Reading substitutions at a nanobody interface

The target is the S1 motif domain-containing protein from Annadreamyvirus.

Target sequence: MGTGLVAYDTVYPYQVEAEDYVRFTIDGEVHEGTVLNVDDTVDGIHITLSDDTEGDADIFTLSDDDMVDLLTRETVEI

Starting nanobody, numbered sequentially along the chain: QVQLQESGGGLVQAGGSLRLSCAASGRTDSSFIYGWFRQAPGKEREFVATIEWSSGSTYYTDSVKGRFTISRDNAKNTVYLQMNSLKPDDTAVYYCAASPPFNGKISNPSNYEYWGQGTQVTVSS

The two are predicted to dock like this:
Amino acid sequence: MGTGLVAYDTVYPYQVEAEDYVRFTIDGEVHEGTVLNVDDTVDGIHITLSDDTEGDADIFTLSDDDMVDLLTRETVEI
Amino acid sequence: QVQLQESGGGLVQAGGSLRLSCAASGRTDSSFIYGWFRQAPGKEREFVATIEWSSGSTYYTDSVKGRFTISRDNAKNTVYLQMNSLKPDDTAVYYCAASPPFNGKISNPSNYEYWGQGTQVTVSS
Repeated sequence: MGTGLVAYDTVYPYQVEAEDYVRFTIDGEVHEGTVLNVDDTVDGIHITLSDDTEGDADIFTLSDDDMVDLLTRETVEI
Repeated sequence: QVQLQESGGGLVQAGGSLRLSCAASGRTDSSFIYGWFRQAPGKEREFVATIEWSSGSTYYTDSVKGRFTISRDNAKNTVYLQMNSLKPDDTAVYYCAASPPFNGKISNPSNYEYWGQGTQVTVSS
């Protein structure tokens, strides 16, 4: 599978919406995926990403100071 | 310390409904993530549903989508699992789980710090 994901914008976590495809870094580790949900909580912004496993997801907590890349898919001919 | 106390299990006919309750006490706050897991005899503990307390956002395993609803009541500090259209395959001990925020899979029981004792749900055909 050829991935053509490229960043076209960088936003604050509270600007992220469900179905966005995103990339962000937590503790030096890069995470990316399709957003399932975004929740503003007392400890930060919870972003839930699909990990392509049916019925499963990853949750992350970001602060207002974090930055999130919005990605778009480029079509890659196989 | 957080304590979780489940209730509401029992015997029900297929097609029927039950509502499970999980009362939380101790040192919780609105950032906590709560979940329901279940374990049938001879099987591994399986993810059912998760709710983020503050937002009320919910996630479900595919086999229960459209039939089960997780919810919460702030005043009672309680999480519920409404189970409709029950099937014999839903027979299991249901466990409530809770955790402060973590980075990782919501379906992984190892990410949850606190667990209830379990309540038996039996669905007869």

All structures and binding effects described here are computed predictions, not measurements.

What does N103I do in the binder's CDR3 loop?

Prediction: It ranks lower than the starting design. A branched hydrocarbon replaces a polar amide, but neither design can be placed reliably on the target, so contacts cannot explain the loss.

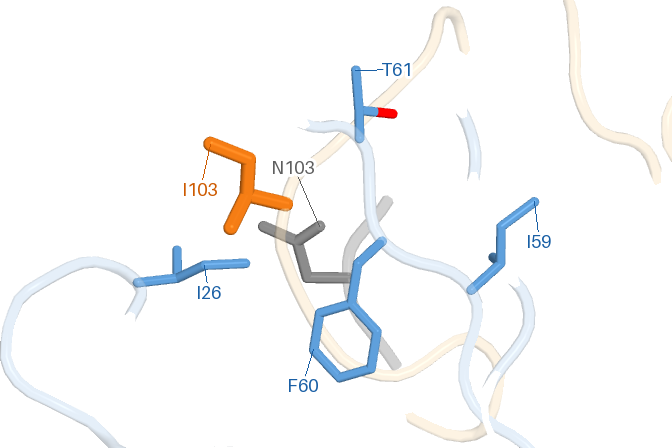
N103I near target Ile26, Phe60 and Thr61, with the old side chain gray, the new one orange and target residues blue. Only one of the repeated predictions is pictured each time, with dashes for its possible hydrogen bonds; only those that persist from model to model count as bonds in the text.

How does G104Y, next door in CDR3, fare?

Prediction: It is predicted to be damaging. Tyrosine adds bulk and restricts a flexible backbone, though the binding arrangement remains too uncertain to show a cause.

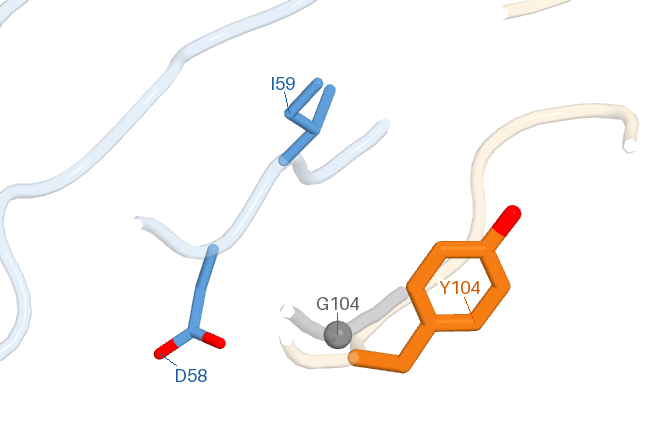
G104Y beside target Asp58 and Ile59.

What follows from reversing a CDR2 charge with E52R?

Prediction: The ranking is essentially unchanged. The binder now has a defined placement, with its Arg52 against target Asp39, His46 and Ile59 and hydrogen-bonded to Thr48, yet these contacts bring no advantage.

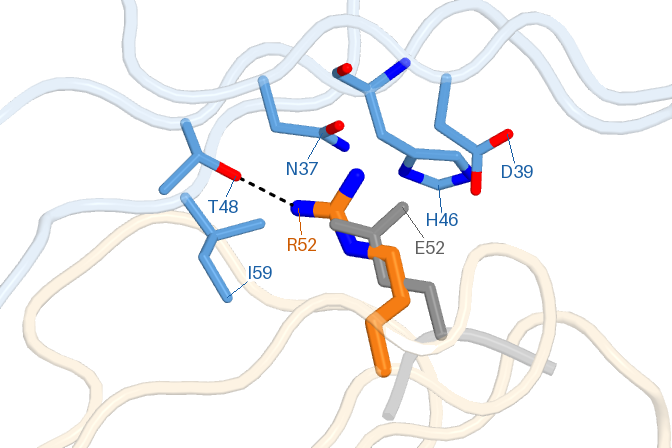
E52R among target Asp39, His46, Thr48 and Ile59.

Does S57Q in CDR2 make a difference?

Prediction: It is predicted to be tolerated, without benefit. The longer polar side chain rests against target Asn37, and the starting design remains the running best.

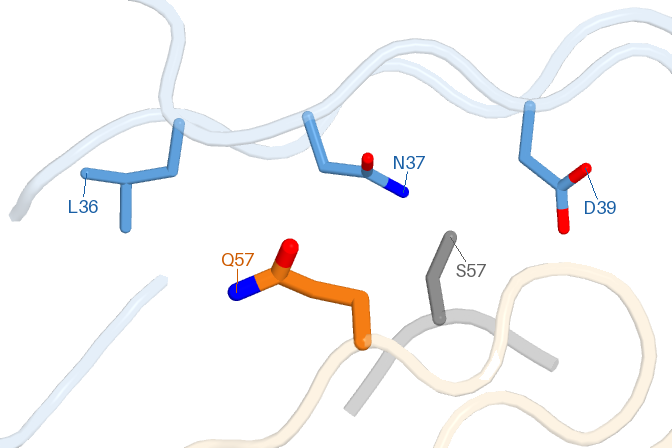
S57Q near target Leu36, Asn37 and Asp39.

What about S57T + S107R, in CDR2 and CDR3?

Prediction: The pair is a predicted loss. Arginine might seem suited to this acidic target, but no dependable complex emerges, and neither substitution can be singled out.

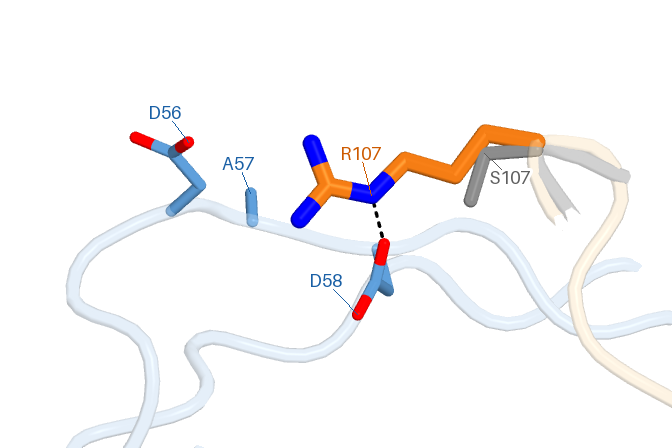
S107R near target Asp56, Ala57 and Asp58, with the old binder laid onto the new pose.

How does adding an acid to CDR2 with S55E turn out?

Prediction: It ranks about level with the start. Binder Glu55 lies against target Asp39, where repulsion between like charges may offset the value of the contact.

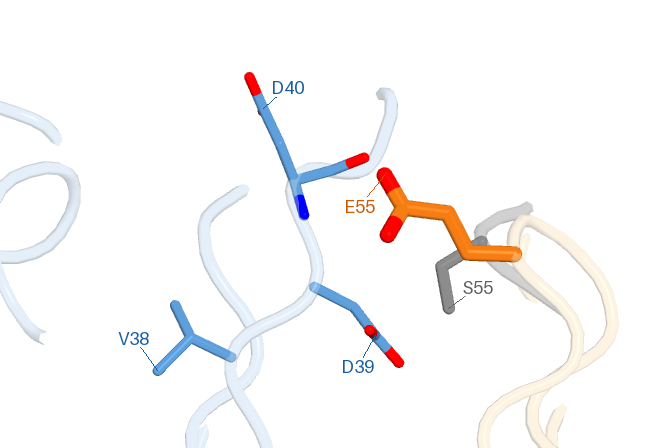
S55E beside target Val38, Asp39 and Asp40.

What happens with P101R + S107E, both in CDR3?

Prediction: They are predicted to be tolerated, but are not kept. Binder Arg101 hydrogen-bonds to the backbone of target Asp43, while binder Glu107 meets the similarly charged target Asp56. The two effects may cancel.

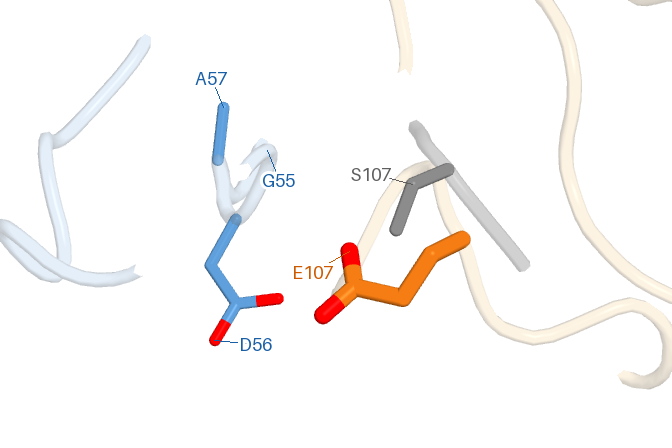
S107E near target Gly55, Asp56 and Ala57.

Where does the CDR3 substitution N103H rank?

Prediction: It ranks alongside the start. Binder His103 contacts target Ile26, Phe60 and Thr61 and hydrogen-bonds to the Thr61 backbone. A modest polar ring appears acceptable here, though no better than asparagine.

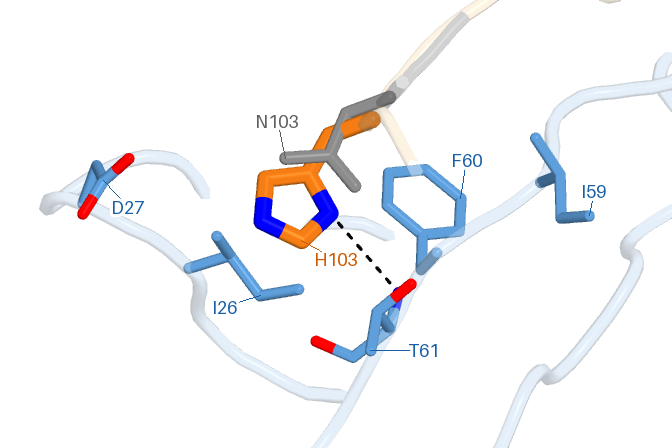
N103H among target Ile26, Phe60 and Thr61.

What is the effect of Y59F + P101S, in CDR2 and CDR3?

Prediction: This is a large predicted gain and becomes the running best. Where the start had no reliable placement, binder Phe59 now sits against target Leu36, Thr48 and Ala57, and binder Ser101 against target Thr61. Dropping tyrosine's hydroxyl may suit that largely nonpolar patch, and removing proline may free CDR3 to pair with the target strand. Their separate contributions are unknown.

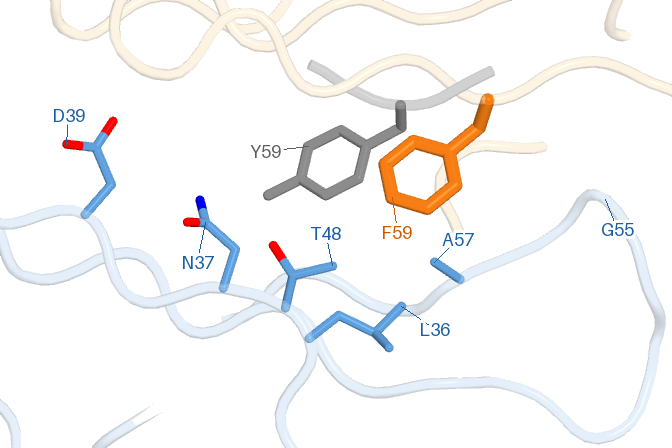
Y59F near target Leu36, Thr48 and Ala57.

On this new background, what does G104Y + S107Y do in CDR3?

Prediction: The candidate ranks far lower. Previously, binder Gly104 bonded backbone to backbone with target Ile59, and binder Ser107 hydrogen-bonded to target Asp56 through both backbone and side chain. With two tyrosines the placement becomes uncertain, perhaps because they crowd this close approach.

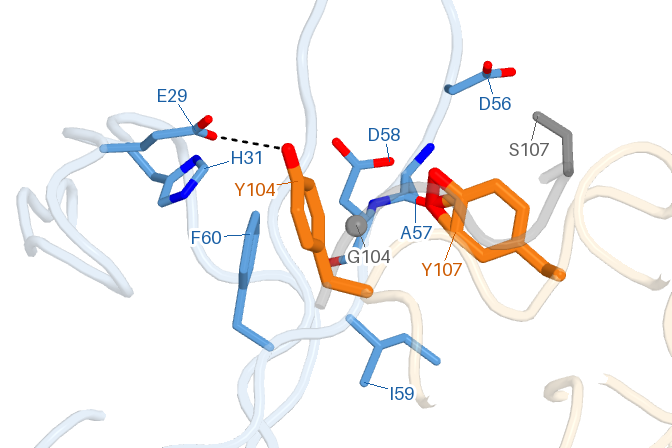
G104Y + S107Y along target Asp56 to Phe60.

How about S57H + G104I, spanning CDR2 and CDR3?

Prediction: It is predicted to impair binding severely. Binder His57 leans on target Asn37, which serine only grazed, and binder Ile104 keeps the backbone bond to target Ile59. Elsewhere, new contacts include binder Glu52 with target His46, but CDR1 loses the Arg27 salt bridge to target Asp43 and the Ser31 contacts with target Thr41 and His46. This suggests an unfavorable shift of the whole binder.

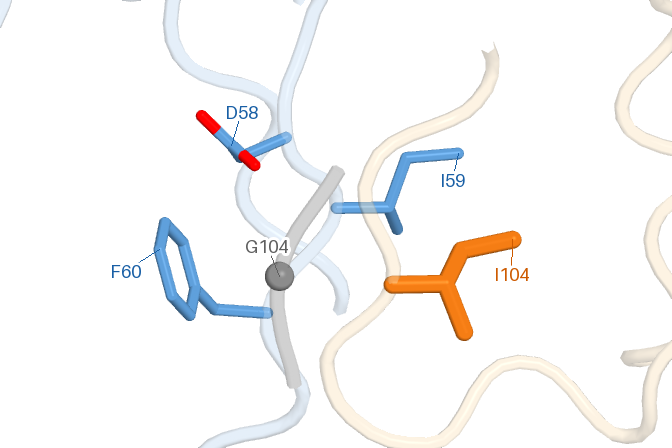
G104I beside target Asp58, Ile59 and Phe60.

What comes of S31R + F102W, in CDR1 and CDR3?

Prediction: A large predicted loss follows. Binder Ser31 had touched target Thr41 and hydrogen-bonded to Asp43 and His46, while binder Phe102 lay on target Ile59 and bonded through its backbone to Thr61. No trustworthy arrangement survives, and either enlargement could be responsible.

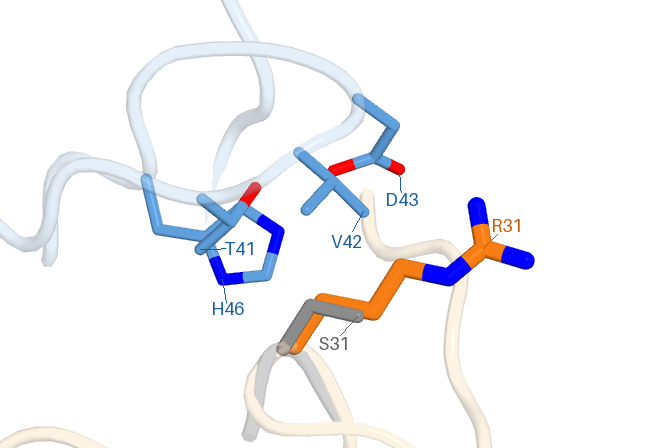
S31R near target Thr41, Asp43 and His46.

How does the binder respond to E52T in CDR2?

Prediction: It is predicted to be advantageous and joins Y59F + P101S in the running best. Binder Glu52 hydrogen-bonded to target Asn37 and Thr48 but sat near the negative Asp39; threonine only brushes these residues. Neighboring binder Trp53 now settles against target Asp39, Thr41 and His46. CDR1 loses two Ser31 hydrogen bonds, but its Asp29 also no longer approaches target Asp43. Since arginine was neutral on the starting background, smaller size may matter along with removing the acid.

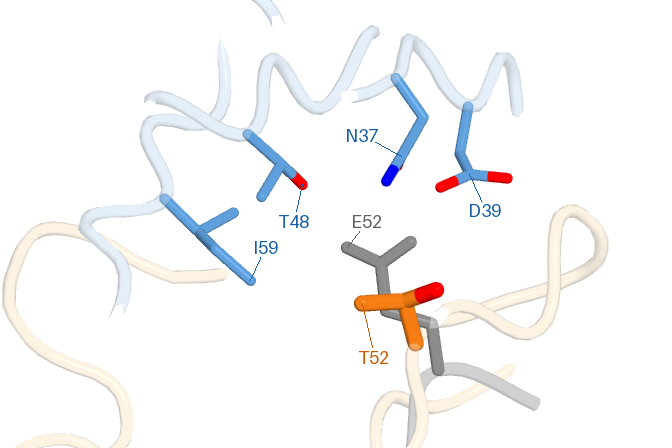
E52T among target Asn37, Asp39, Thr48 and Ile59.

What does I106Y change in CDR3?

Prediction: It ranks far lower. Binder Tyr106 still touches target Asp56 and Ala57 and adds a hydrogen bond to Asp56, but lacks isoleucine's contact with Ile59 and backbone pairing with Ala57. Binder Ser107 also loses its backbone bond to target Asp56. The new bond seems poor compensation for disturbed strand pairing.

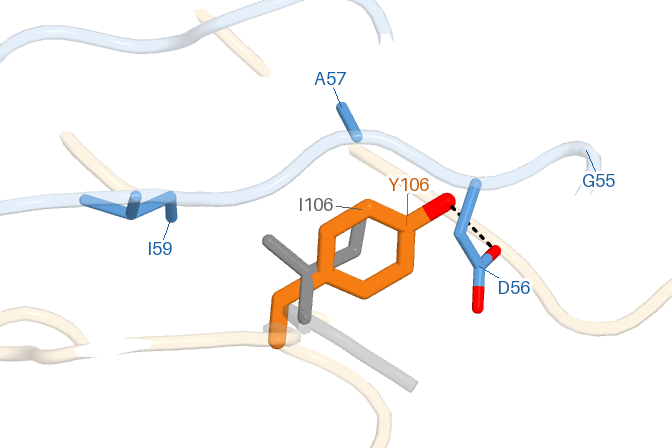
I106Y beside target Asp56, Ala57 and Ile59.

And N103W, in the same loop?

Prediction: It is predicted to be highly damaging. Binder Asn103 paired with the backbone of target Ile59 and rested on Phe60; with tryptophan, the complex is no longer well defined. Given the isoleucine and histidine results, this position may prefer moderate size and polarity.

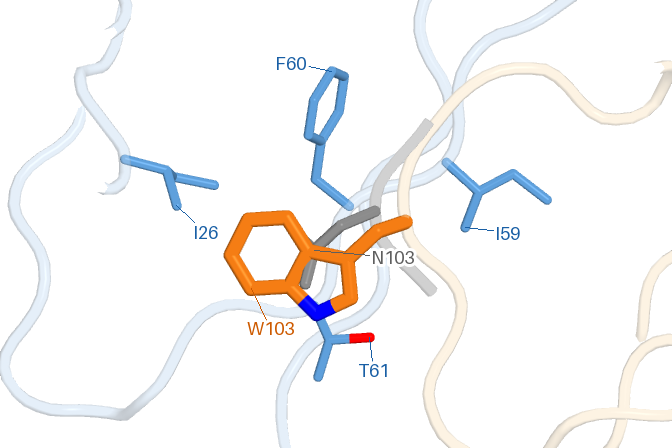
N103W near target Ile26, Ile59 and Phe60.

Where does F59W + G104I, in CDR2 and CDR3, land?

Prediction: It ranks far below the running best, with no reliable placement. Binder Phe59 had covered target Leu36, Gly55 and Ala57, and binder Gly104 had paired with target Ile59. Added bulk could disturb either site, so tryptophan cannot be judged alone.

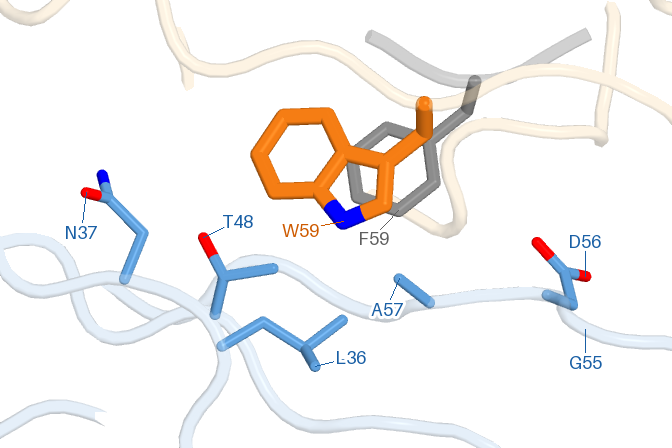
F59W near target Leu36, Gly55 and Ala57.

What results from T52L + G104K in those two loops?

Prediction: The predicted loss is large, and the binding arrangement becomes uncertain. Leucine replaces the threonine that lightly met target Asn37 and Asp39, and lysine replaces the glycine bonded to target Ile59. Any attraction to nearby target acids apparently fails to compensate.

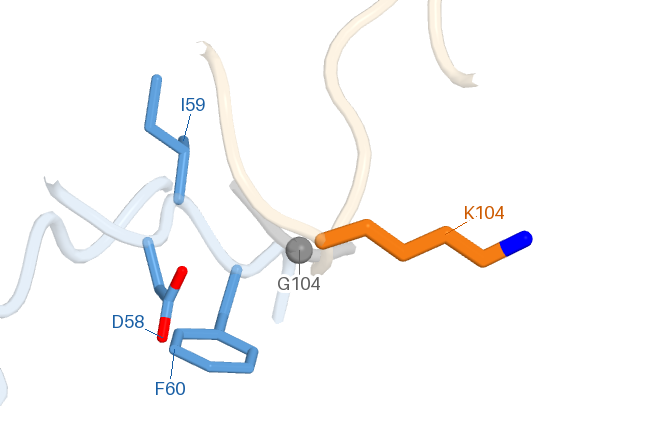
G104K beside target Asp58, Ile59 and Phe60.

How does S54R + G104T, also in CDR2 and CDR3, compare?

Prediction: It is predicted to impair binding greatly. Binder Ser54 had held target Asp39 with backbone and side-chain hydrogen bonds. Arginine may be too long for that geometry, or threonine may strain the backbone pairing with target Ile59; without a dependable complex, the cause stays open.

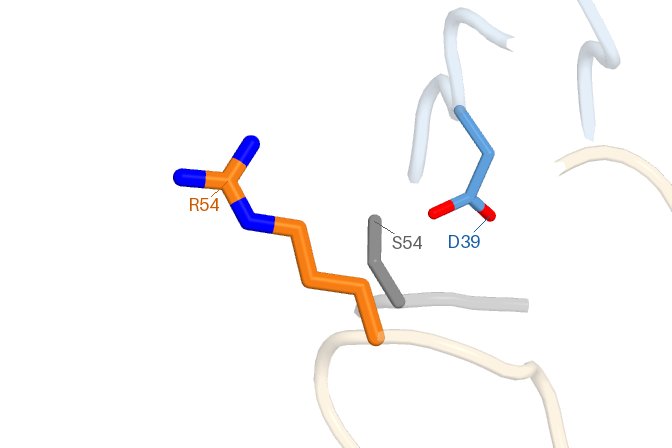
S54R near target Asp39, with the variant laid onto the earlier design's pose.

The best design overall carries E52T + Y59F + P101S, ranks far higher than the start and has a confidently predicted interface.

Final sequence: QVQLQESGGGLVQAGGSLRLSCAASGRTDSSFIYGWFRQAPGKEREFVATITWSSGSTFYTDSVKGRFTISRDNAKNTVYLQMNSLKPDDTAVYYCAASPSFNGKISNPSNYEYWGQGTQVTVSS

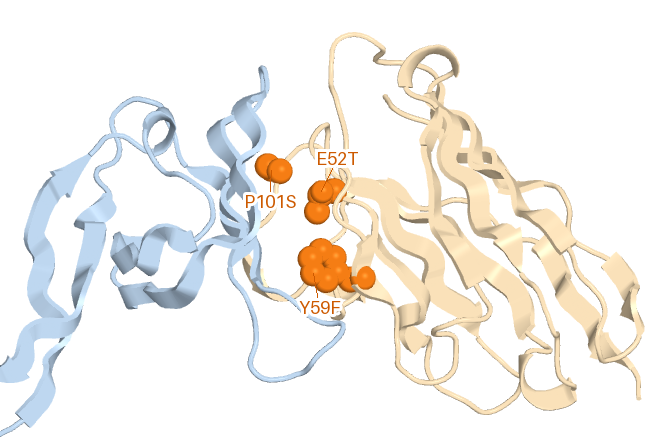
The final complex, with the target pale blue, the binder pale orange and side chains that differ from the start as orange spheres.

Against this target, the predictions favor a CDR3 that pairs backbone to backbone: binder Phe102 with target Thr61, Asn103 and Gly104 with target Ile59, and Ile106 with target Ala57. They favor keeping a modest polar residue at binder position 103, glycine at 104 and isoleucine at 106. Alongside, binder Lys105 forms salt bridges with target Asp51 and Asp58, binder Ser107 bonds to target Asp56, and framework Lys65 pairs with target Glu54.

In CDR2, the modelled preference is for small, neutral Thr52 beside aromatic Trp53, with serines at 54, 55 and 57 hydrogen-bonding to the target's Asn37 and Asp39 patch. Binder Phe59, lying on target Leu36, is favored together with Ser101 in CDR3, while CDR1 Ser30 bonds to target Asp43.

The predictions discourage enlarging the closely paired CDR3 residues. Every candidate replacing binder Gly104 ranks lower, although most carry a second substitution. Nor do they reward simply adding positive charge: despite the target's acidity, no candidate introducing arginine or lysine ranks higher.